A methionine juts from one helix of the target, a YlbF family regulator from Candidatus Glassbacteria, offering a greasy handhold among charged and polar neighbours.

Target sequence: MDVDSSARELGRLIAQTPEYKYYSQCAKDVDQDEETSRLLQNLKACEQEVMEAQKQGRDISEEMKAAYTRQLQEVQGKSMIKALIASQENYLKLMDKVNQRISEGIRDGAQSRIITNF

Starting minibinder, 73 residues: SSIAYKILYQRIAIAAPIGSMSIEELKQEIEQLKELLEILESFDKPDYEKLIKQGKAFIRQLENELKVKEKNQ

In silico complex, binder last:
């Protein structure tokens, strides 16, 4: 099995983990909830206004800061958003472990070459 | 402190799985995140370095997914 095929098989295994499955379900729940999706769209609109002002070198008005804070608080108050954030954190911890194992494998492969060349 | 910092933090924190995004969503997100990183880097604050690194890693993941989806188009 070459590197390409091994990487695809690893991807299939990751997709079957409880971490990925739950993360995917949380994201699907958010996408399917009209109120939560609307709040996310409103937050994104506020973000775009802030980014445009900062790109132009303009100060962010107190009104704009308050609007962003209100929109962010509404989003953060949704239980579906809290679940999405927590599920993503667990998935990223899994991916940290996966990356660590890949690094260990590269190290082992390099060490075996050195030993073999005795 | 910076609203740009909070925006980047929240975009990463509430991101859906990258595989669920359309080509148009990927292109738009990549563009907006690059603009946001440019803003944060202009402040030249050491406290932002970790989040900037996270943002760059996230953009690389989005770009990889975009390549995959465009290849299958």
């Amino acid at each position: 099995m070459d590197v390409d095929s091994s990487a695809r098989e690893l991807g299939r295994l990751i997709a079957q983990t409880p971490e990925y499955k739950y993360y995917s379900q949380c994201a699907k729940d958010v996408d399917q909830d009209e109120e939560t999706s609307r709040l996310l769209q409103n937050l994104k609109a506020c973000e775009q206004e802030v980014m445009e002002a900062q790109k132009q070198g303009r100060d962010i008005s107190e009104e704009m800061k308050a609007a962003y804070t209100r929109q962010l608080q509404e989003v953060q108050g949704k239980s579906m958003i809290k679940a999405l954030i927590a599920s993503q954190e667990n998935y990223l911890k899994l991916m940290d472990k996966v990356n660590q194992r890949i690094s260990e494998g590269i190290r082992d492969g390099a060490q075996s070459r050195i030993i073999t060349n005795f | 402190s910076s609203i740009a910092y909070k925006i980047l933090y929240q975009r990463i924190a509430i991101a859906a799985p990258i595989g669920s995004m359309s080509i148009e969503e990927l292109k738009q997100e990549i563009e907006q995140l690059k603009e946001l990183l440019e803003i944060l880097e202009s402040f030249d604050k050491p406290d932002y370095e970790k989040l900037i690194k996270q943002g760059k890693a996230f953009i690389r993941q989005l770009e990889n997914e975009l390549k995959v989806k465009e290849k299958n188009q």

All structures and outcomes here are computational predictions, not measurements.

The binder's first helix lies against target E47, V50 and Y68, the following loop meets target Y23, and its second helix covers that methionine, M51. Each candidate is built from the reference, the best design so far, and its substitutions carry forward only if it becomes the new reference.

Problem: What does I7D+I12N do to the first helix?

Solution: It is predicted to be strongly deleterious, with no reliable binding arrangement. Binder I7 normally rests against target E47, V50 and Y68, while I12's backbone hydrogen-bonds to target Q88. Aspartate plausibly sacrifices hydrophobic packing and repels E47, though asparagine may contribute.

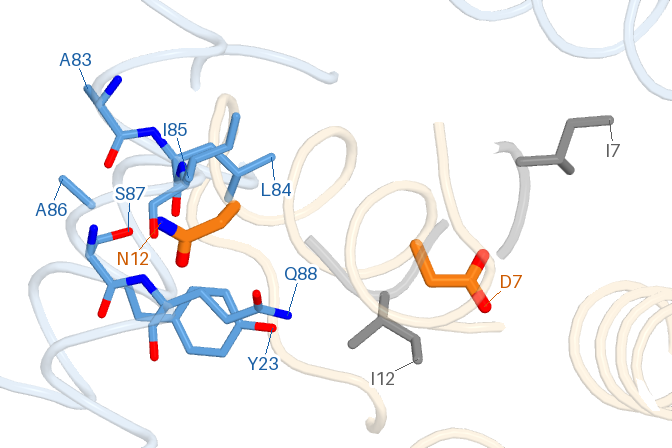
I7D+I12N overlaid on the reference pose near target Y23 and Q88, with old side chains gray, new ones orange and target residues blue. The close-ups each come from a single predicted structure, whose polar contacts are dashed; the description keeps to bonds found in a majority of the models.

Problem: How does I3L+A13L fare?

Solution: The pair is predicted to be neutral. Binder L3 keeps isoleucine's contacts with target V50, K65 and Y68. Binder L13 packs against target I85, which alanine only grazes, without evident benefit.

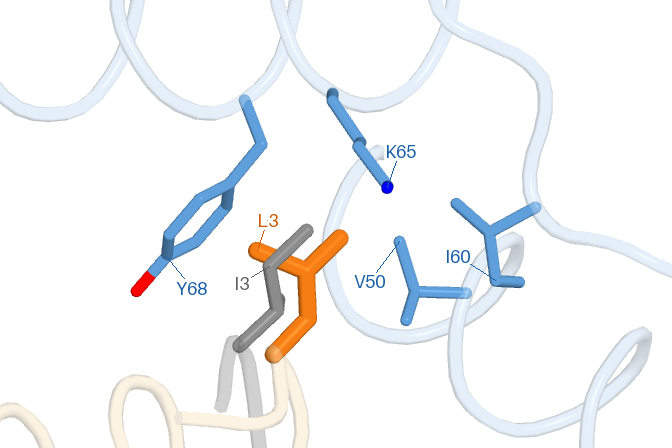
I3L beside target V50, K65 and Y68.

Problem: What about K6Q+Q32M?

Solution: This candidate outperforms the start in silico and becomes the reference. Binder position 6 stays against target Y68. On the second helix, M32 settles onto target K44, E47, Q48 and M51, a patch glutamine hardly reaches. That added nonpolar packing is the likelier explanation.

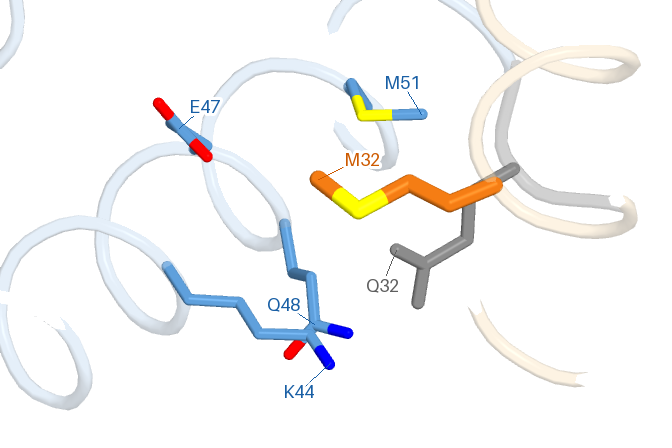
Q32M among target K44, E47, Q48 and M51.

Problem: What happens with E35Y+L36W on the second helix?

Solution: Predicted stability hardly changes. Both rings lie against target M51 and Q54, but binder E35's salt bridge to target K55 disappears, along with some packing elsewhere. Gains and losses may cancel.

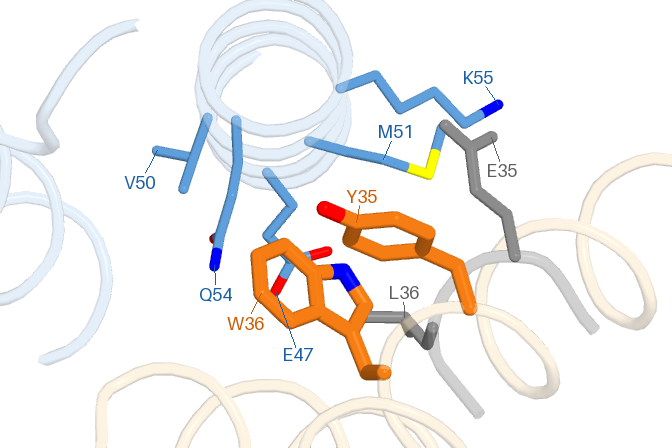
E35Y+L36W near target M51, Q54 and K55.

Problem: How does A16P+L36I compare?

Solution: It roughly matches the reference in silico. Binder position 16 still hydrogen-bonds to target Y23 through its backbone, and position 36 still meets target M51, as befits a swap between similar hydrophobic residues.

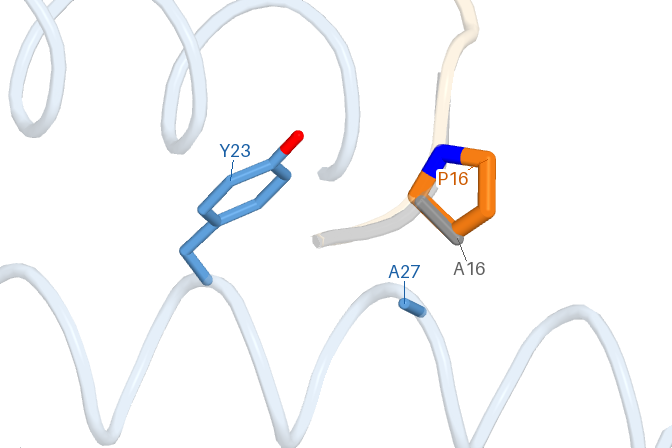
A16P beside target Y23 and A27.

Problem: What follows from I7S+I14E?

Solution: The pair is predicted to destabilize the complex severely, and the binder cannot be placed confidently. The isoleucines cover separate target patches, around V50 and I85. Polar replacements probably suit these poorly, but their effects cannot be separated.

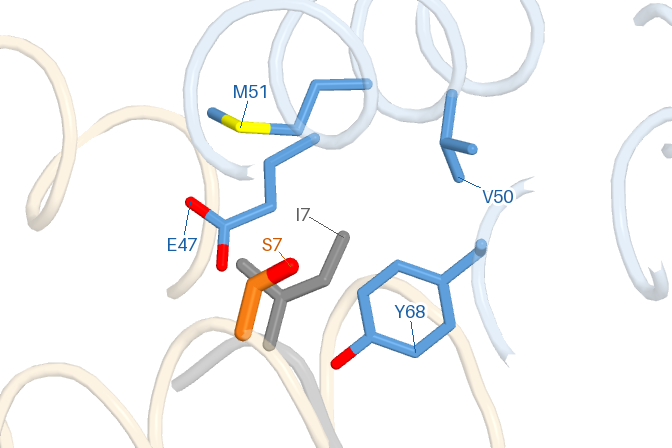
I7S overlaid on the reference pose near target E47, V50 and Y68.

Problem: And I3L+E24K?

Solution: The predicted effect is neutral. Leucine again preserves the packing at binder position 3, while position 24, on the second helix, makes no lasting target contact with either charge.

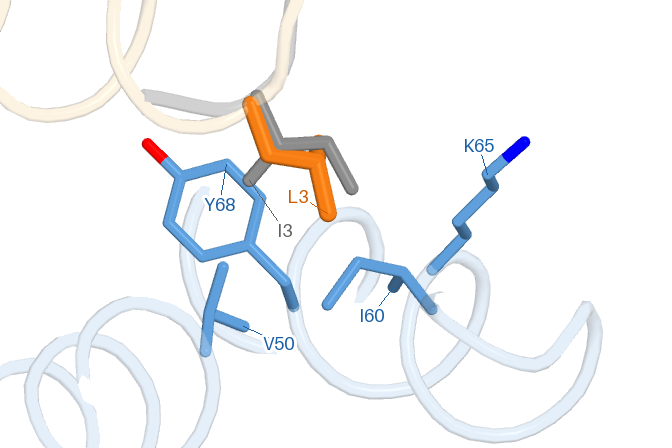
I3L with target V50, I60, K65 and Y68.

Problem: Where does R11Q+L36N lead?

Solution: It underperforms badly in silico. Binder R11's salt bridge to target E47 and L36's packing against target M51 both vanish. The binder adopts another pose, with N36 hydrogen-bonding to target Q76, suggesting that one or both lost contacts hold it in place.

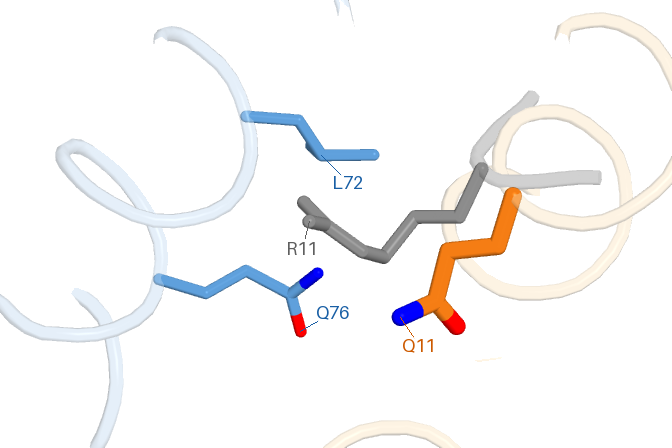
R11Q near target L72 and Q76, with the old binder overlaid on the new pose.

Problem: What is the effect of A4K+R11G?

Solution: A large destabilization is predicted, with no dependable pose. Binder A4 only brushes target Q54, whereas R11 pairs with target E47. Glycine removes that charge and may loosen the helix, though the lysine could also matter.

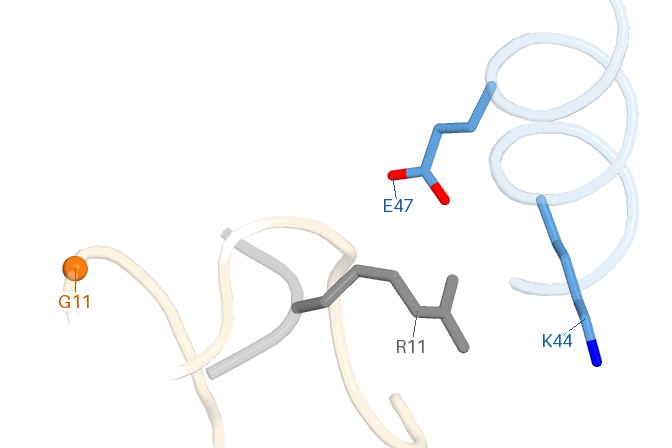
R11G overlaid on the reference pose beside target K44 and E47.

Problem: How does I3F+A15K perform?

Solution: It falls far below the reference in silico. Binder F3 keeps isoleucine's partners, and K15 retains the loop's backbone bond to target Y23 while reaching target Q88. The second helix loses packing against target K44 and Q54, but the contacts do not clearly explain so large a drop.

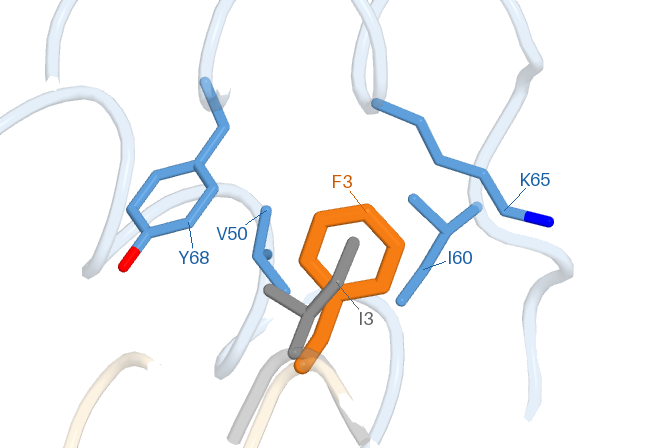
I3F beside target V50, K65 and Y68.

Problem: What comes of I12S+A13S?

Solution: These substitutions are predicted to be highly deleterious. The binder docks differently, its position 12 backbone bonding to target Y23 instead of Q88, while position 13 stays marginal. Serines favor helices less and may unsettle the end of this one.

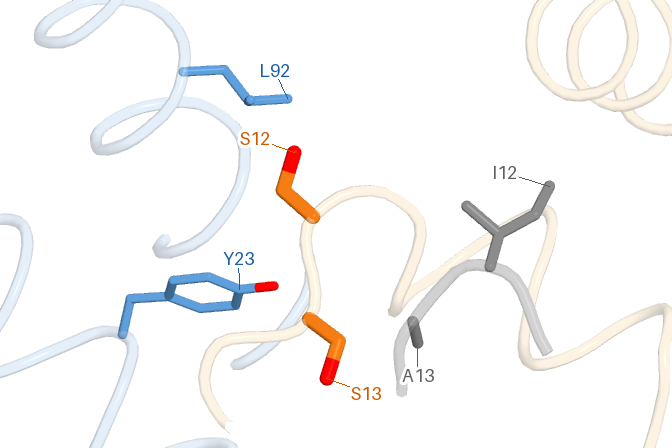
I12S+A13S near target Y23 and L92, with the old binder overlaid on the new pose.

Problem: What does R11Y+A16R bring?

Solution: It is predicted to destabilize the complex greatly. Binder R16 gains a salt bridge to target D31, but Y11 merely leans on target E47, and the pose shifts. The new charge pair apparently cannot replace the old one.

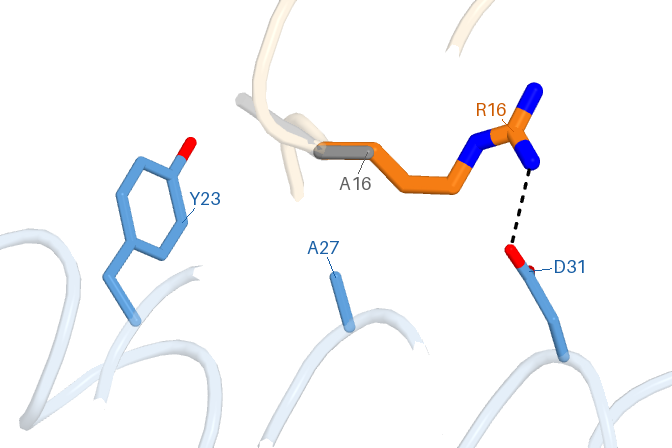
A16R with target Y23, A27 and D31.

Problem: How about I7R+A16F?

Solution: This candidate underperforms severely in silico and finds no convincing placement. Despite nearby target E47, arginine probably fits poorly where binder I7 meets target V50 and Y68. Phenylalanine might also disturb the loop's bond to target Y23.

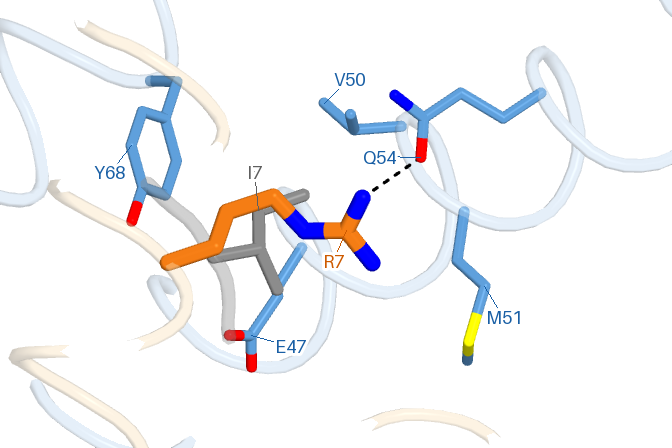
I7R among target E47, V50 and Y68.

Problem: What changes with P17W+F43L?

Solution: Predicted stability drops sharply. Binder W17 still touches target Y20, Y23 and A27, but binder A15 and A16 lose their backbone bonds to Y23. Proline's rigid ring may shape the loop for those bonds. Binder position 43 also loses a faint contact with target Q54.

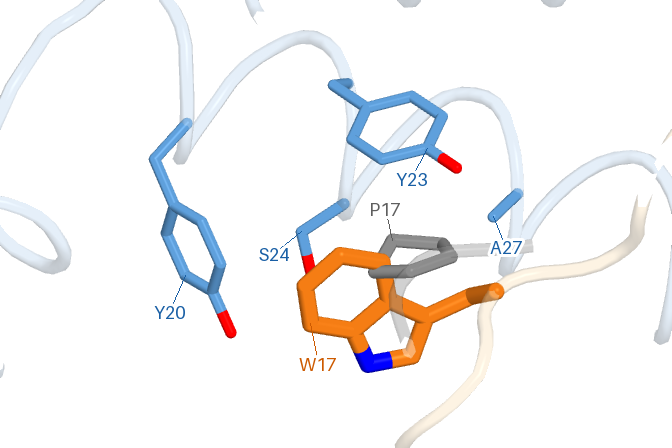
P17W beside target Y20, Y23, S24 and A27.

Problem: How does the complex respond to I3A+I14V?

Solution: The predicted effect is strongly deleterious. Binder V14 still meets target I85, but A3 gives up the packing against target V50, K65 and Y68. Alanine seems too short to fill that space.

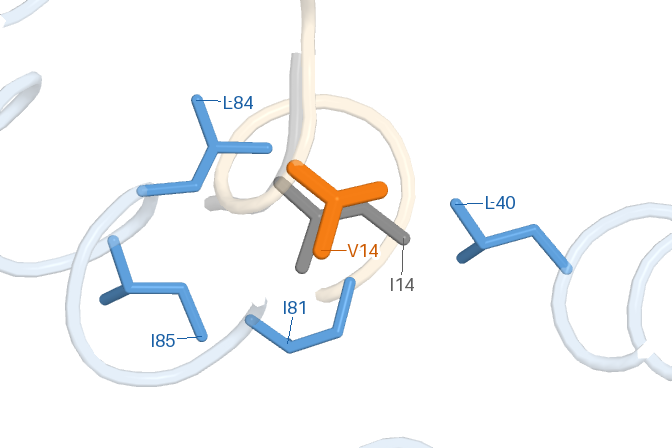
I14V near target L40, I81, L84 and I85.

Problem: What results from E31K+M32Q?

Solution: The candidate underperforms in silico. Binder position 31 has no consistent target contact either way, while Q32 only skims target Q48 and M51. This supports the inference that methionine's fuller packing helps.

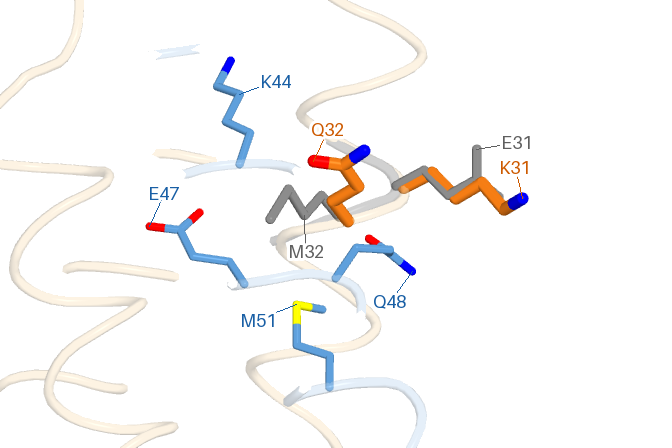
E31K+M32Q with target K44, E47, Q48 and M51.

Problem: What does Q10T+Q28E do?

Solution: It is predicted to be beneficial and becomes the reference. On the second helix, binder E28 turns a glancing contact with target K44 into a salt bridge. That may outweigh binder position 10 losing its packing against target L72 and its hydrogen bond to target Q76, though neither substitution is tested alone.

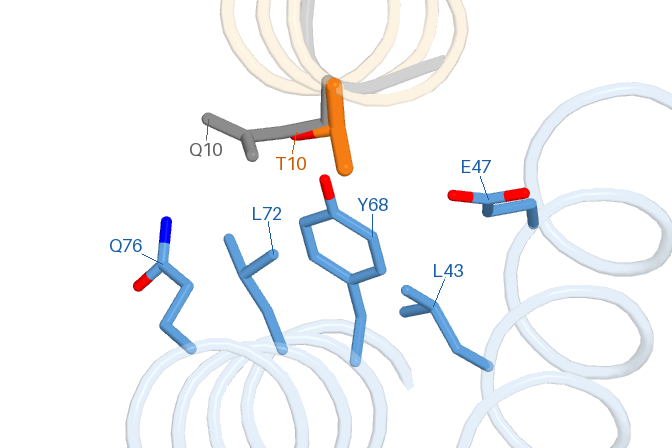
Q10T near target L43, Y68, L72 and Q76.

The best design carries K6Q+Q10T+Q28E+Q32M and far outperforms the start in silico, with a confidently modelled interface.

Final sequence: SSIAYQILYTRIAIAAPIGSMSIEELKEEIEMLKELLEILESFDKPDYEKLIKQGKAFIRQLENELKVKEKNQ

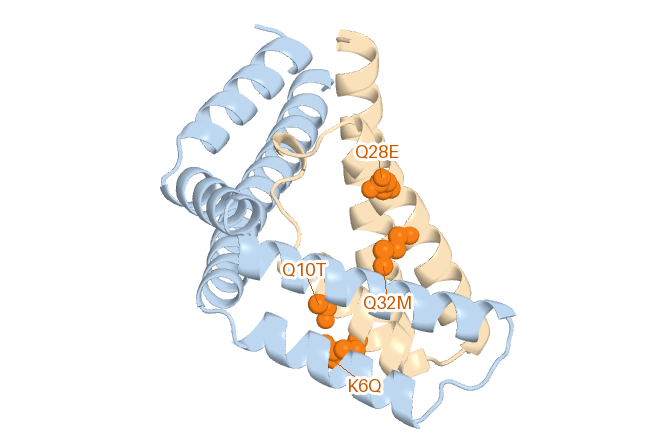
The final complex, with the target pale blue, the binder pale orange and side chains that differ from the start as orange spheres.

Because substitutions come in pairs, the preferences at single positions are inferences. On the binder's first helix, the predictions favor aliphatic side chains: isoleucine or leucine at 3 and isoleucine at 7 against target V50 and Y68, and a hydrophobic residue at 14 against target I85. They also favor arginine at 11 facing target E47, and a loop with proline at 17 whose backbone bonds to target Y23. On the second helix, they favor methionine at 32 and a hydrophobic residue at 36 around target M51, plus glutamate at 28 opposite target K44.

The predictions argue against polar or charged residues at binder positions 7 and 12, shrinking position 3 to alanine, and replacing R11 or P17. Extra bulk or a new salt bridge brings no predicted gain when established contacts are lost along the way.